Interviewer: What is the target?

Designer: The transcription termination factor NusB from Mycoplasma testudineum. The site is a largely helical surface mixing hydrophobic and charged side chains.

Interviewer: The target sequence is MIYDIHMKNFIEGEIKYFKWQDARVKRYFVISVIYRYYLLEQQPTIQEIIDVYDPHENELKLIEFFFKTKSQLEKMIYPFLKNSWNWNSMLPILKSIIVYSILEIKLFKRHQIVISEALEISKSLLTEKEAKFVNAILDSFVKASETYVKQKSYS

Our starting design, a 64-residue minibinder, is SYLDEFFREFKEELEGKNLSKEEKEEEFIKFLEEFVEENGLEELFEEMKFIFYFTFRMIFFLPR

Predicted structure:
């Protein structure tokens, strides 16, 4: 009742006429696409995604790269799970936050900002244990990536 | 988490119904408002409304 009025105003006012300037909202959009994939195990076309929303170039680039590299992204995550977590049993939202964050780190190189944002998103959507796990994985991923790049560059 | 719980329940609610996009959106709003109240999520809802609505459209407005 009260919330029905607020959701209609949100849909018709904020979301329908909203320019996607807020970085958090842009991240939520890309996360929703990845979430759909883990939930339904289906890959839409880029045009089908555009028909639902018309996102800006950076979000489309992230989505395209996700679908191109999703198997490789998962393989990069597996070593950091150790015996504590099982990828196949993890909830789609947990997977989506991790995969999205690694994707952004790989494409845009703003590691500290990405990790900080991933933690804030995780606090909103996940348990405290899951949020700590996300932070630990991303920190370990960045450290491993920096070590590998240094060794390759100087060898 | 609440997102996974919500969409599991909402997909089940819509099962077997032949609804238009507009009708699905009306049901989504009703179901979400009940879910927020039942789980005491009113304070978090302002940020969470974006991820809930984007996810709704991704699941139910794409073909197949």
């Amino acid at each position: 009742m009260i919330y029905d009025i607020h959701m209609k105003n949100f849909i018709e006012g904020e979301i329908k006429y909203f320019k996607w300037q807020d970085a958090r909202v842009k991240r939520y959009f890309v996360i929703s696409v990845i979430y759909r994939y883990y939930l339904l195990e289906q890959q839409p076309t880029i045009q089908e995604i555009i028909d639902v929303y018309d996102p800006h170039e950076n979000e489309l680039k992230l989505i395209e790269f996700f679908f191109k590299t999703k198997s490789q992204l998962e393989k990069m995550i597996y070593p950091f799970l150790k015996n504590s977590w099982n990828w196949n049993s993890m909830l789609p939202i947990l997977k989506s936050i991790i995969v999205y964050s690694i994707l952004e780190i790989k494409l845009f190189k703003r590691h500290q900002i990405v990790i900080s944002e991933a933690l804030e998103i995780s606090k909103s959507l996940l348990t405290e244990k899951e949020a700590k796990f996300v932070n630990a994985i991303l920190d370990s991923f960045v450290k491993a990536s920096e070590t590998y790049v240094k060794q390759k560059s100087y060898s | 988490s609440y997102l996974d719980e919500f969409f599991r329940e909402f997909k089940e609610e819509l099962e077997g119904k032949n609804l238009s996009k507009e009708e699905k959106e009306e049901e989504f709003i009703k179901f979400l408002e009940e879910f927020v109240e039942e789980n005491g999520l009113e304070e978090l809802f302002e940020e969470m409304k974006f991820i809930f609505y984007f996810t709704f459209r991704m699941i139910f407005f794409l073909p197949r």

How should we read the results?

Designer: All the structures and binding changes come from computation, with nothing measured. The binder has three helices and makes most of its contacts through the third.

Interviewer: Take these binder mutations: phenylalanine 7 to histidine, phenylalanine 50 to leucine and proline 63 to histidine. Is predicted binding weaker, or stronger?

Designer: Much weaker, the prediction says. Phe50 lies against target Phe10, Ile15 and Val25, and leucine trades Ile15 for Tyr28. Binder Glu47 also loses its salt bridge to target Arg24. His7 gains contact with target Tyr35, while His63 drifts from target Glu48.

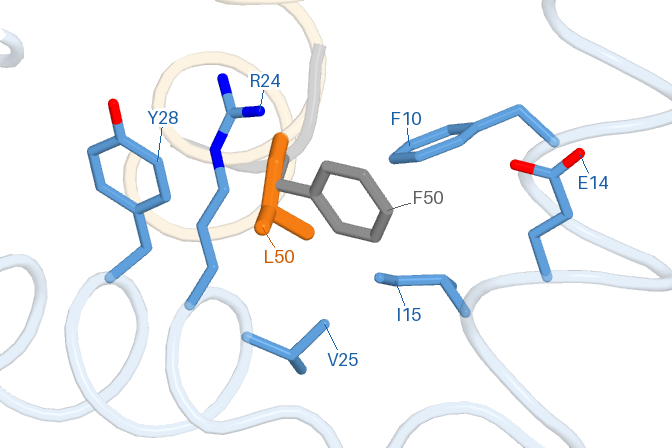
Phenylalanine 50 to leucine near target Phe10, Ile15 and Val25, with the old side chain gray, the new one orange and target residues blue. In every panel, a dashed line is a polar contact in that particular model; the text counts only contacts that most of the models share.

Interviewer: How would you classify leucine 3 to histidine, phenylalanine 54 to leucine and isoleucine 59 to histidine?

Designer: Strongly affinity-reducing, as modelled. All three originally make hydrophobic contacts with the target: Leu3 with Tyr35 and Ile93, Phe54 with a patch including Tyr28 and Phe29, and Ile59 with Leu39. The variant can't be placed reliably, so there are no new contacts to compare.

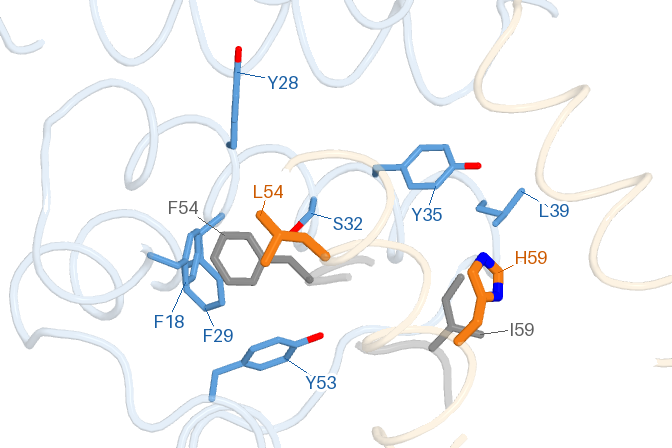
Phenylalanine 54 to leucine and isoleucine 59 to histidine, near target Tyr28, Phe29 and Leu39.

Interviewer: Is aspartate 4 to valine with phenylalanine 50 to tryptophan worth trying?

Designer: Probably not; binding is predicted to fall sharply, and no dependable pose emerges. Valine can't make Asp4's side-chain hydrogen bond to target Tyr35, and tryptophan may be too bulky at 50.

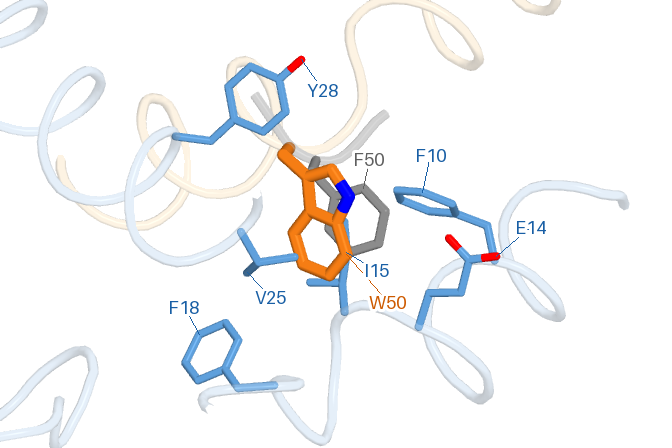
Phenylalanine 50 to tryptophan, near target Phe10, Ile15 and Val25.

Interviewer: With phenylalanine 54 to leucine and isoleucine 59 to tryptophan, is it expected to bind less well?

Designer: Yes, far less well in the prediction, again with an uncertain pose. Tryptophan might crowd target Leu39, but I can't separate that from losing the ring at 54.

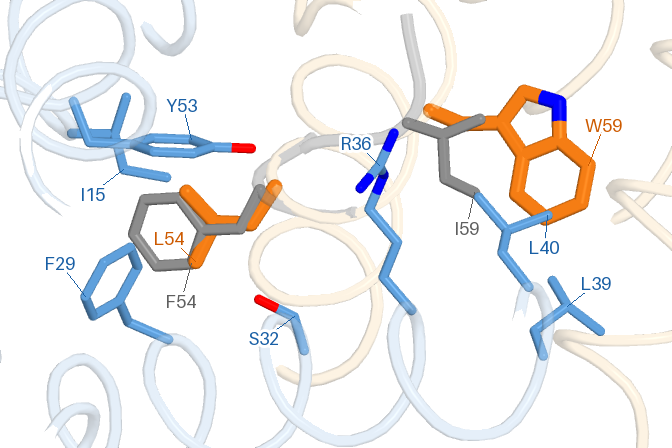
Phenylalanine 54 to leucine and isoleucine 59 to tryptophan, near target Phe29, Arg36 and Leu39.

Interviewer: Glutamate 26 to serine and phenylalanine 45 to alanine: is modelled binding weaker or stronger?

Designer: Weaker, most likely. Position 26, on the second helix, has no lasting target contact either way. Phe45, on the third, rests on target Met7, which alanine no longer reaches. Binder Lys49 also loses its salt bridge to target Glu14.

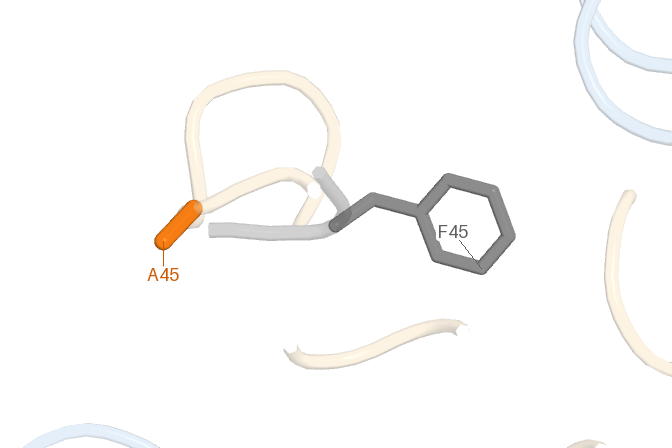
Phenylalanine 45 to alanine, with the old binder overlaid on the new pose and no target residue near enough to draw.

Interviewer: Where do you class glutamate 26 to arginine with phenylalanine 45 to tyrosine?

Designer: As affinity-reducing, by prediction. Arg26 stays clear of the target, and Tyr45 only grazes target Met7. That hydrophobic neighbour may prefer a ring without a hydroxyl, though both variants at 45 also change 26.

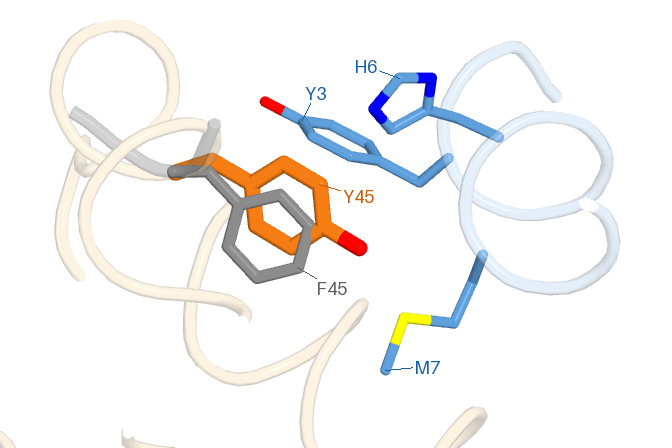
Phenylalanine 45 to tyrosine, near target Tyr3, His6 and Met7.

Interviewer: What about phenylalanine 50 to tyrosine and leucine 62 to isoleucine? Worth it?

Designer: Probably, yes; a gain in binding is predicted. Tyr50 keeps the ring's contacts and extends to target Phe18. Ile62, in the tail, meets the same target residues as leucine: Arg36, Pro44, Glu48 and Val52. The longer reach at 50 may help, though neither mutation appears alone. This becomes the best design so far.

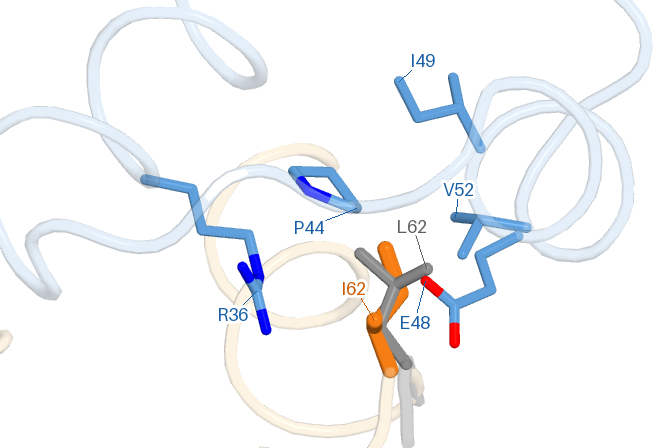
Leucine 62 to isoleucine, near target Arg36, Pro44, Glu48 and Val52.

Interviewer: With aspartate 4 to valine and lysine 11 to leucine, is it predicted to bind less well than that design?

Designer: Yes, much less well, as computed. Val4 touches target Ile93 and Leu125 but gives up the hydrogen bond to Tyr35. Neighbouring binder Leu3 loses its contacts too, suggesting that Asp4 helps seat the first helix. Lys11 only brushed the target, and leucine makes no stable contact.

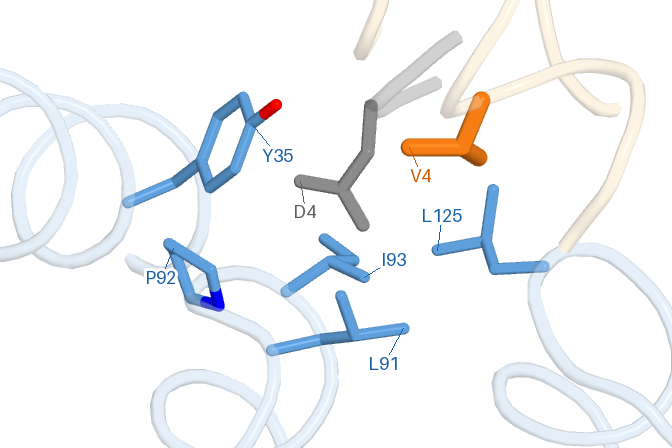
Aspartate 4 to valine, near target Tyr35, Leu91, Ile93 and Leu125.

Interviewer: For lysine 49 to methionine with isoleucine 62 to methionine, is the predicted binding weaker or stronger?

Designer: Weaker, according to the prediction. Met49 adds target Met7 and Ile11 but can't form the salt bridge to Glu14. Met62 adds target Ile49. The extra packing may not repay the lost charge pair and a more flexible side chain at 62.

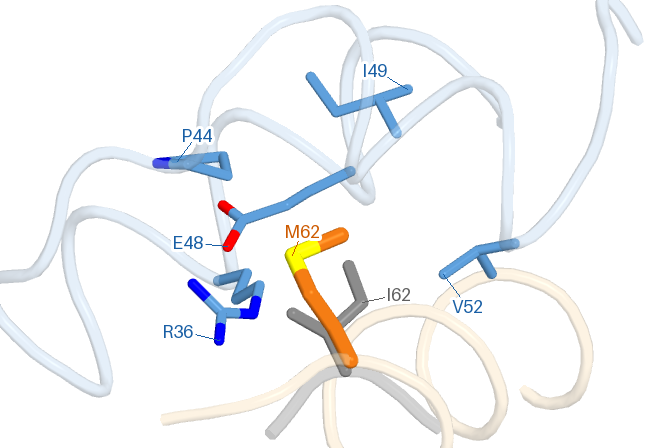
Isoleucine 62 to methionine, near target Arg36, Ile49 and Val52.

Interviewer: Classify serine 1 to tryptophan, lysine 49 to proline and arginine 57 to leucine.

Designer: Predicted to reduce affinity greatly. Trp1 settles on target Leu125, which serine only skimmed. But Pro49 drops the salt bridge and may distort the third helix, while Leu57 loses arginine's hydrogen bond to the backbone of target Val52.

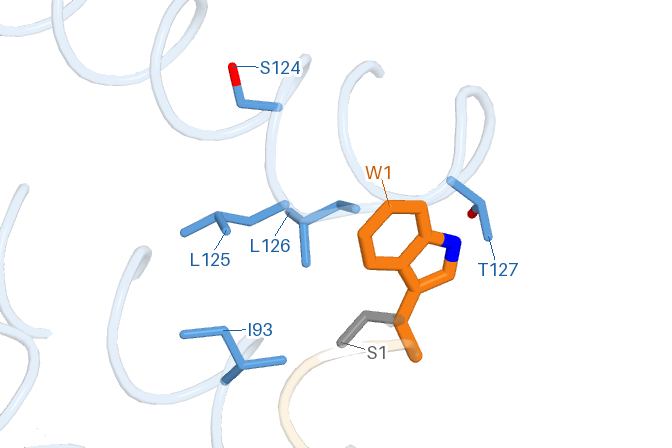
Serine 1 to tryptophan, near target Ile93, Leu125 and Leu126.

Interviewer: Are methionine 48 to tyrosine, isoleucine 51 to leucine and arginine 64 to glutamine worth making?

Designer: Probably, since binding is predicted to improve. Met48 touched target Leu125; tyrosine adds Tyr28 and hydrogen-bonds to Ser124, so both ring and hydroxyl find partners. Leu51 stays on target Tyr28 and Ile31, and the contact at 64 moves from target Gln42 to Leu40. Binder Tyr50 also gains a hydrogen bond to target Glu14. The three share the credit, and all carry forward.

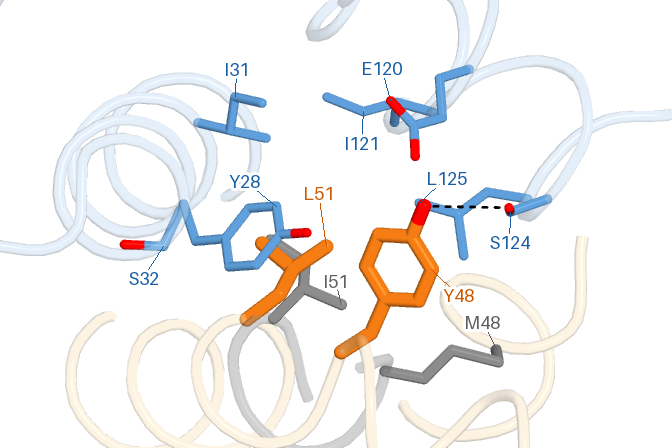
Isoleucine 51 to leucine and methionine 48 to tyrosine, near target Tyr28, Ile31, Ser124 and Leu125.

Interviewer: Add leucine 3 to phenylalanine and methionine 58 to glycine. Is that expected to bind less well?

Designer: No, it's predicted to bind better. Phe3 holds target Tyr35 and regains Ile93, which leucine had just lost. Gly58 gives up packing on target Phe29, Val33 and Val52, but its backbone now hydrogen-bonds to target Tyr53 as well as Arg36. Removing the side chain may let the helix sit closer. This pair joins the best design so far.

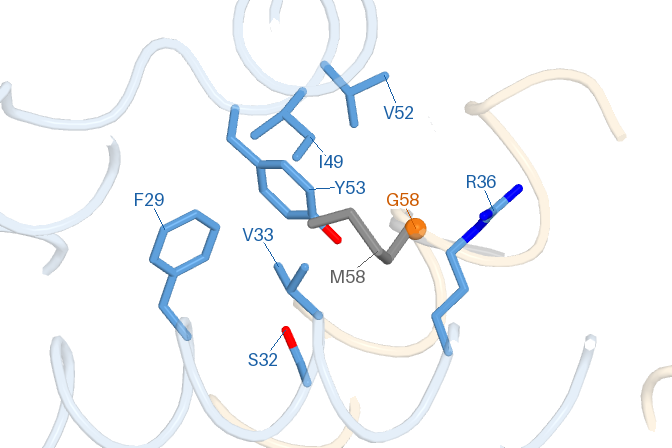
Methionine 58 to glycine, near target Phe29, Arg36, Val52 and Tyr53.

Interviewer: Leucine 44 to alanine with isoleucine 59 to leucine: predicted to be weaker than that, or stronger?

Designer: Far weaker, most likely. Alanine loses Leu44's packing on target Ser124 and Leu125, and the contact at 59 shifts from target Leu39 to Leu40. Shape may matter at 59, though the loss at 44 could be enough.

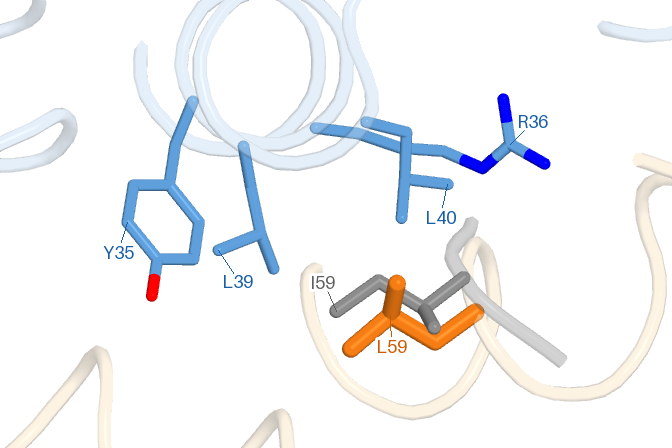
Isoleucine 59 to leucine, near target Tyr35, Leu39 and Leu40.

Interviewer: How do you classify tyrosine 50 to phenylalanine, tyrosine 53 to phenylalanine and phenylalanine 54 to serine?

Designer: Neutral, by prediction, so they aren't kept. Ser54 gives up broad hydrophobic packing but hydrogen-bonds to target Ser32. Phe50 loses its bond to target Glu14 and moves onto Tyr28 and Phe29, perhaps covering for the missing ring. Phe53 shifts toward target Met7 and Phe10. In this combination, a ring at 54 seems dispensable.

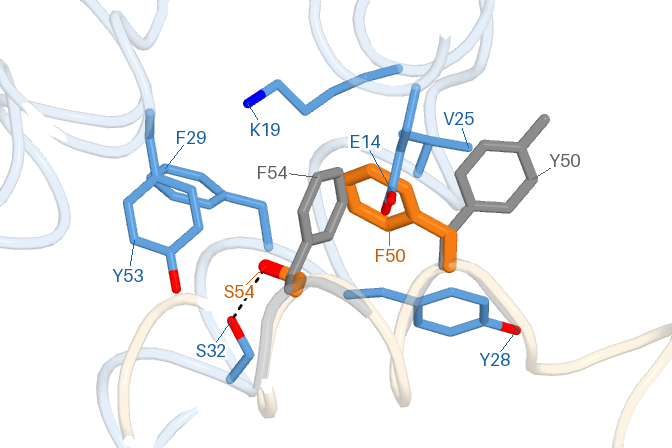
Phenylalanine 54 to serine and tyrosine 50 to phenylalanine, near target Tyr28, Phe29 and Ser32.

Interviewer: Is there value in tyrosine 50 to proline with isoleucine 62 to threonine?

Designer: Probably not; a drop in binding is expected. Pro50 loses target Ile15, Phe18 and the hydrogen bond to Glu14. Thr62 hydrogen-bonds to target Arg36 but packs only against Val52. Both seem too small to cover their patches.

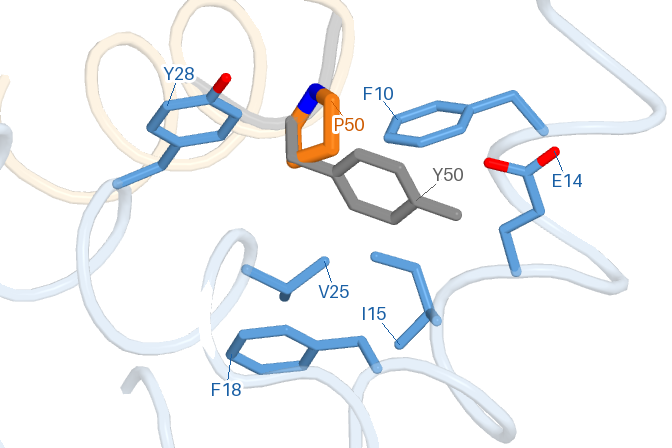
Tyrosine 50 to proline, near target Glu14, Ile15 and Phe18.

Interviewer: Is a variant with lysine 49 to arginine, leucine 51 to valine and glutamine 64 to threonine expected to bind less well?

Designer: Yes, by a wide predicted margin. Arg49 keeps the charge yet misses the salt bridge to target Glu14. The shorter Val51 retains target Tyr28 but loses Ile31 and Ser32, and Thr64 hardly reaches target Leu40 and Gln42.

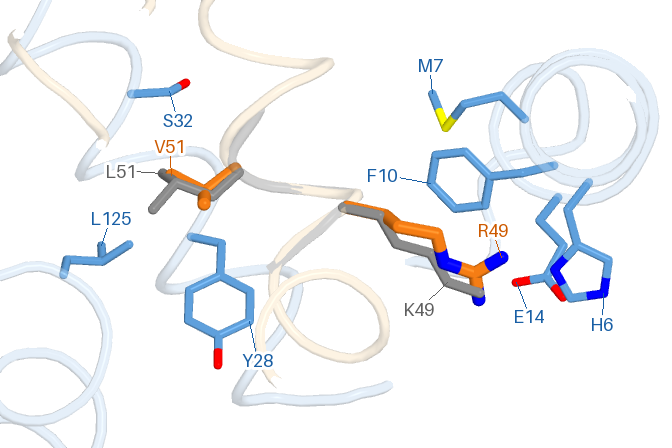
Leucine 51 to valine and lysine 49 to arginine, near target Phe10, Glu14, Tyr28 and Ser32.

Interviewer: Does computed binding get weaker or stronger with glutamate 47 to aspartate and leucine 51 to asparagine?

Designer: Much weaker, most likely. Aspartate, one carbon shorter, loses the salt bridge to target Arg24. Asn51 exchanges target Ile31 and Ser32 for Leu125, putting a polar amide in largely hydrophobic surroundings, which probably costs as well.

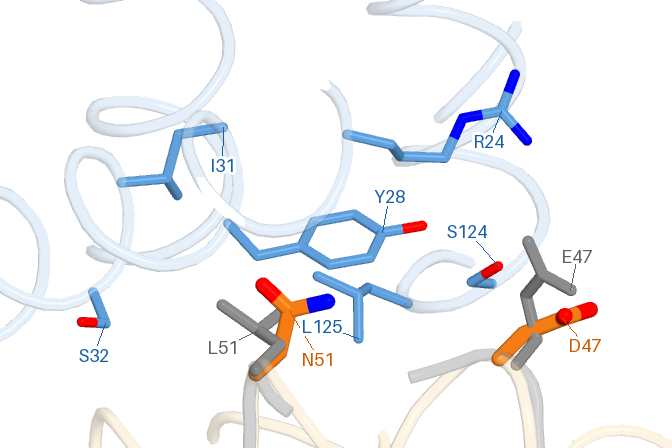
Leucine 51 to asparagine and glutamate 47 to aspartate, near target Arg24, Tyr28 and Ile31.

Interviewer: Classify aspartate 4 to glutamate, glutamate 25 to glutamine and tyrosine 53 to isoleucine.

Designer: Neutral as modelled, so the best design so far stands. Glu4 preserves the hydrogen bonds to target Tyr35 and the Ile93 backbone. Gln25 loosens from target Ile11, while Ile53 keeps Ile11 but loses Ile15. Binder Lys49's salt bridge disappears here, as in the serine 54 variant, so it doesn't look essential.

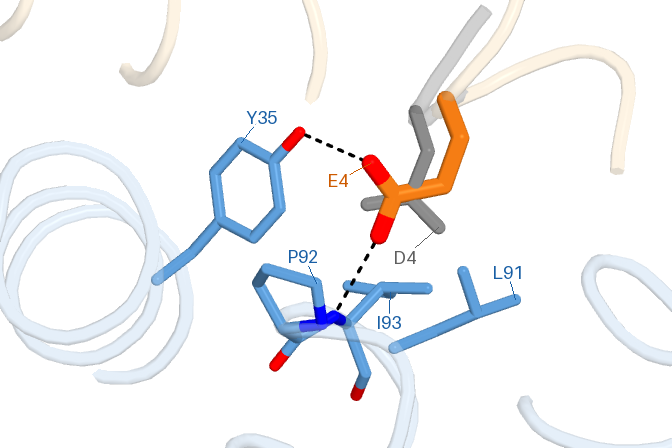
Aspartate 4 to glutamate, near target Tyr35, Leu91 and Ile93.

Interviewer: Would isoleucine 59 to glutamate with proline 63 to histidine pay off?

Designer: Probably not; predicted binding falls steeply, with no trustworthy pose. Glutamate would put a charge where isoleucine meets target Leu39, and histidine replaces a rigid proline resting on target Glu48. Either could be responsible.

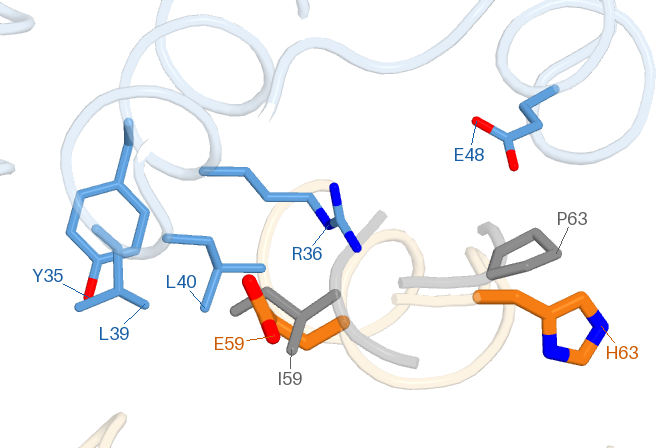
Isoleucine 59 to glutamate and proline 63 to histidine, near target Leu39 and Glu48.

Interviewer: Which design is best overall?

Designer: The one carrying Phe3, Tyr48, Tyr50, Leu51, Gly58, Ile62 and Gln64. It is predicted to bind far better than the start, with a confidently modelled interface.

Its sequence is SYFDEFFREFKEELEGKNLSKEEKEEEFIKFLEEFVEENGLEELFEEYKYLFYFTFRGIFFIPQ

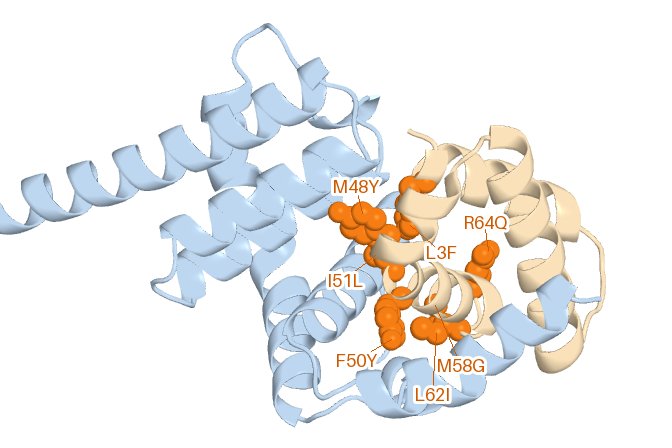
The final complex, with the target pale blue, the binder pale orange and side chains that differ from the start as orange spheres.

Interviewer: So what does this target want from a binder?

Designer: The predictions favor a third helix that lays hydrophobic side chains along the site, with polar groups where partners exist. That means tyrosine at 48 by target Ser124, tyrosine or phenylalanine at 50, leucine at 51 by target Ile31, and isoleucine at 59 against target Leu39. Binder Leu44 and Phe45 look worth keeping, as do Glu47 for target Arg24 and Lys49 by target Phe10 and Glu14. Glycine suits 58, where the backbone makes the bonds, and isoleucine suits 62. On the first helix, they favor phenylalanine at 3 and an acidic residue at 4, both facing target Tyr35 and Ile93.

They disfavor valine at 4, proline at 49 or 50, smaller or polar residues at 51, and every replacement tried at 59. Since the mutations all come in groups, each single-position preference remains an inference.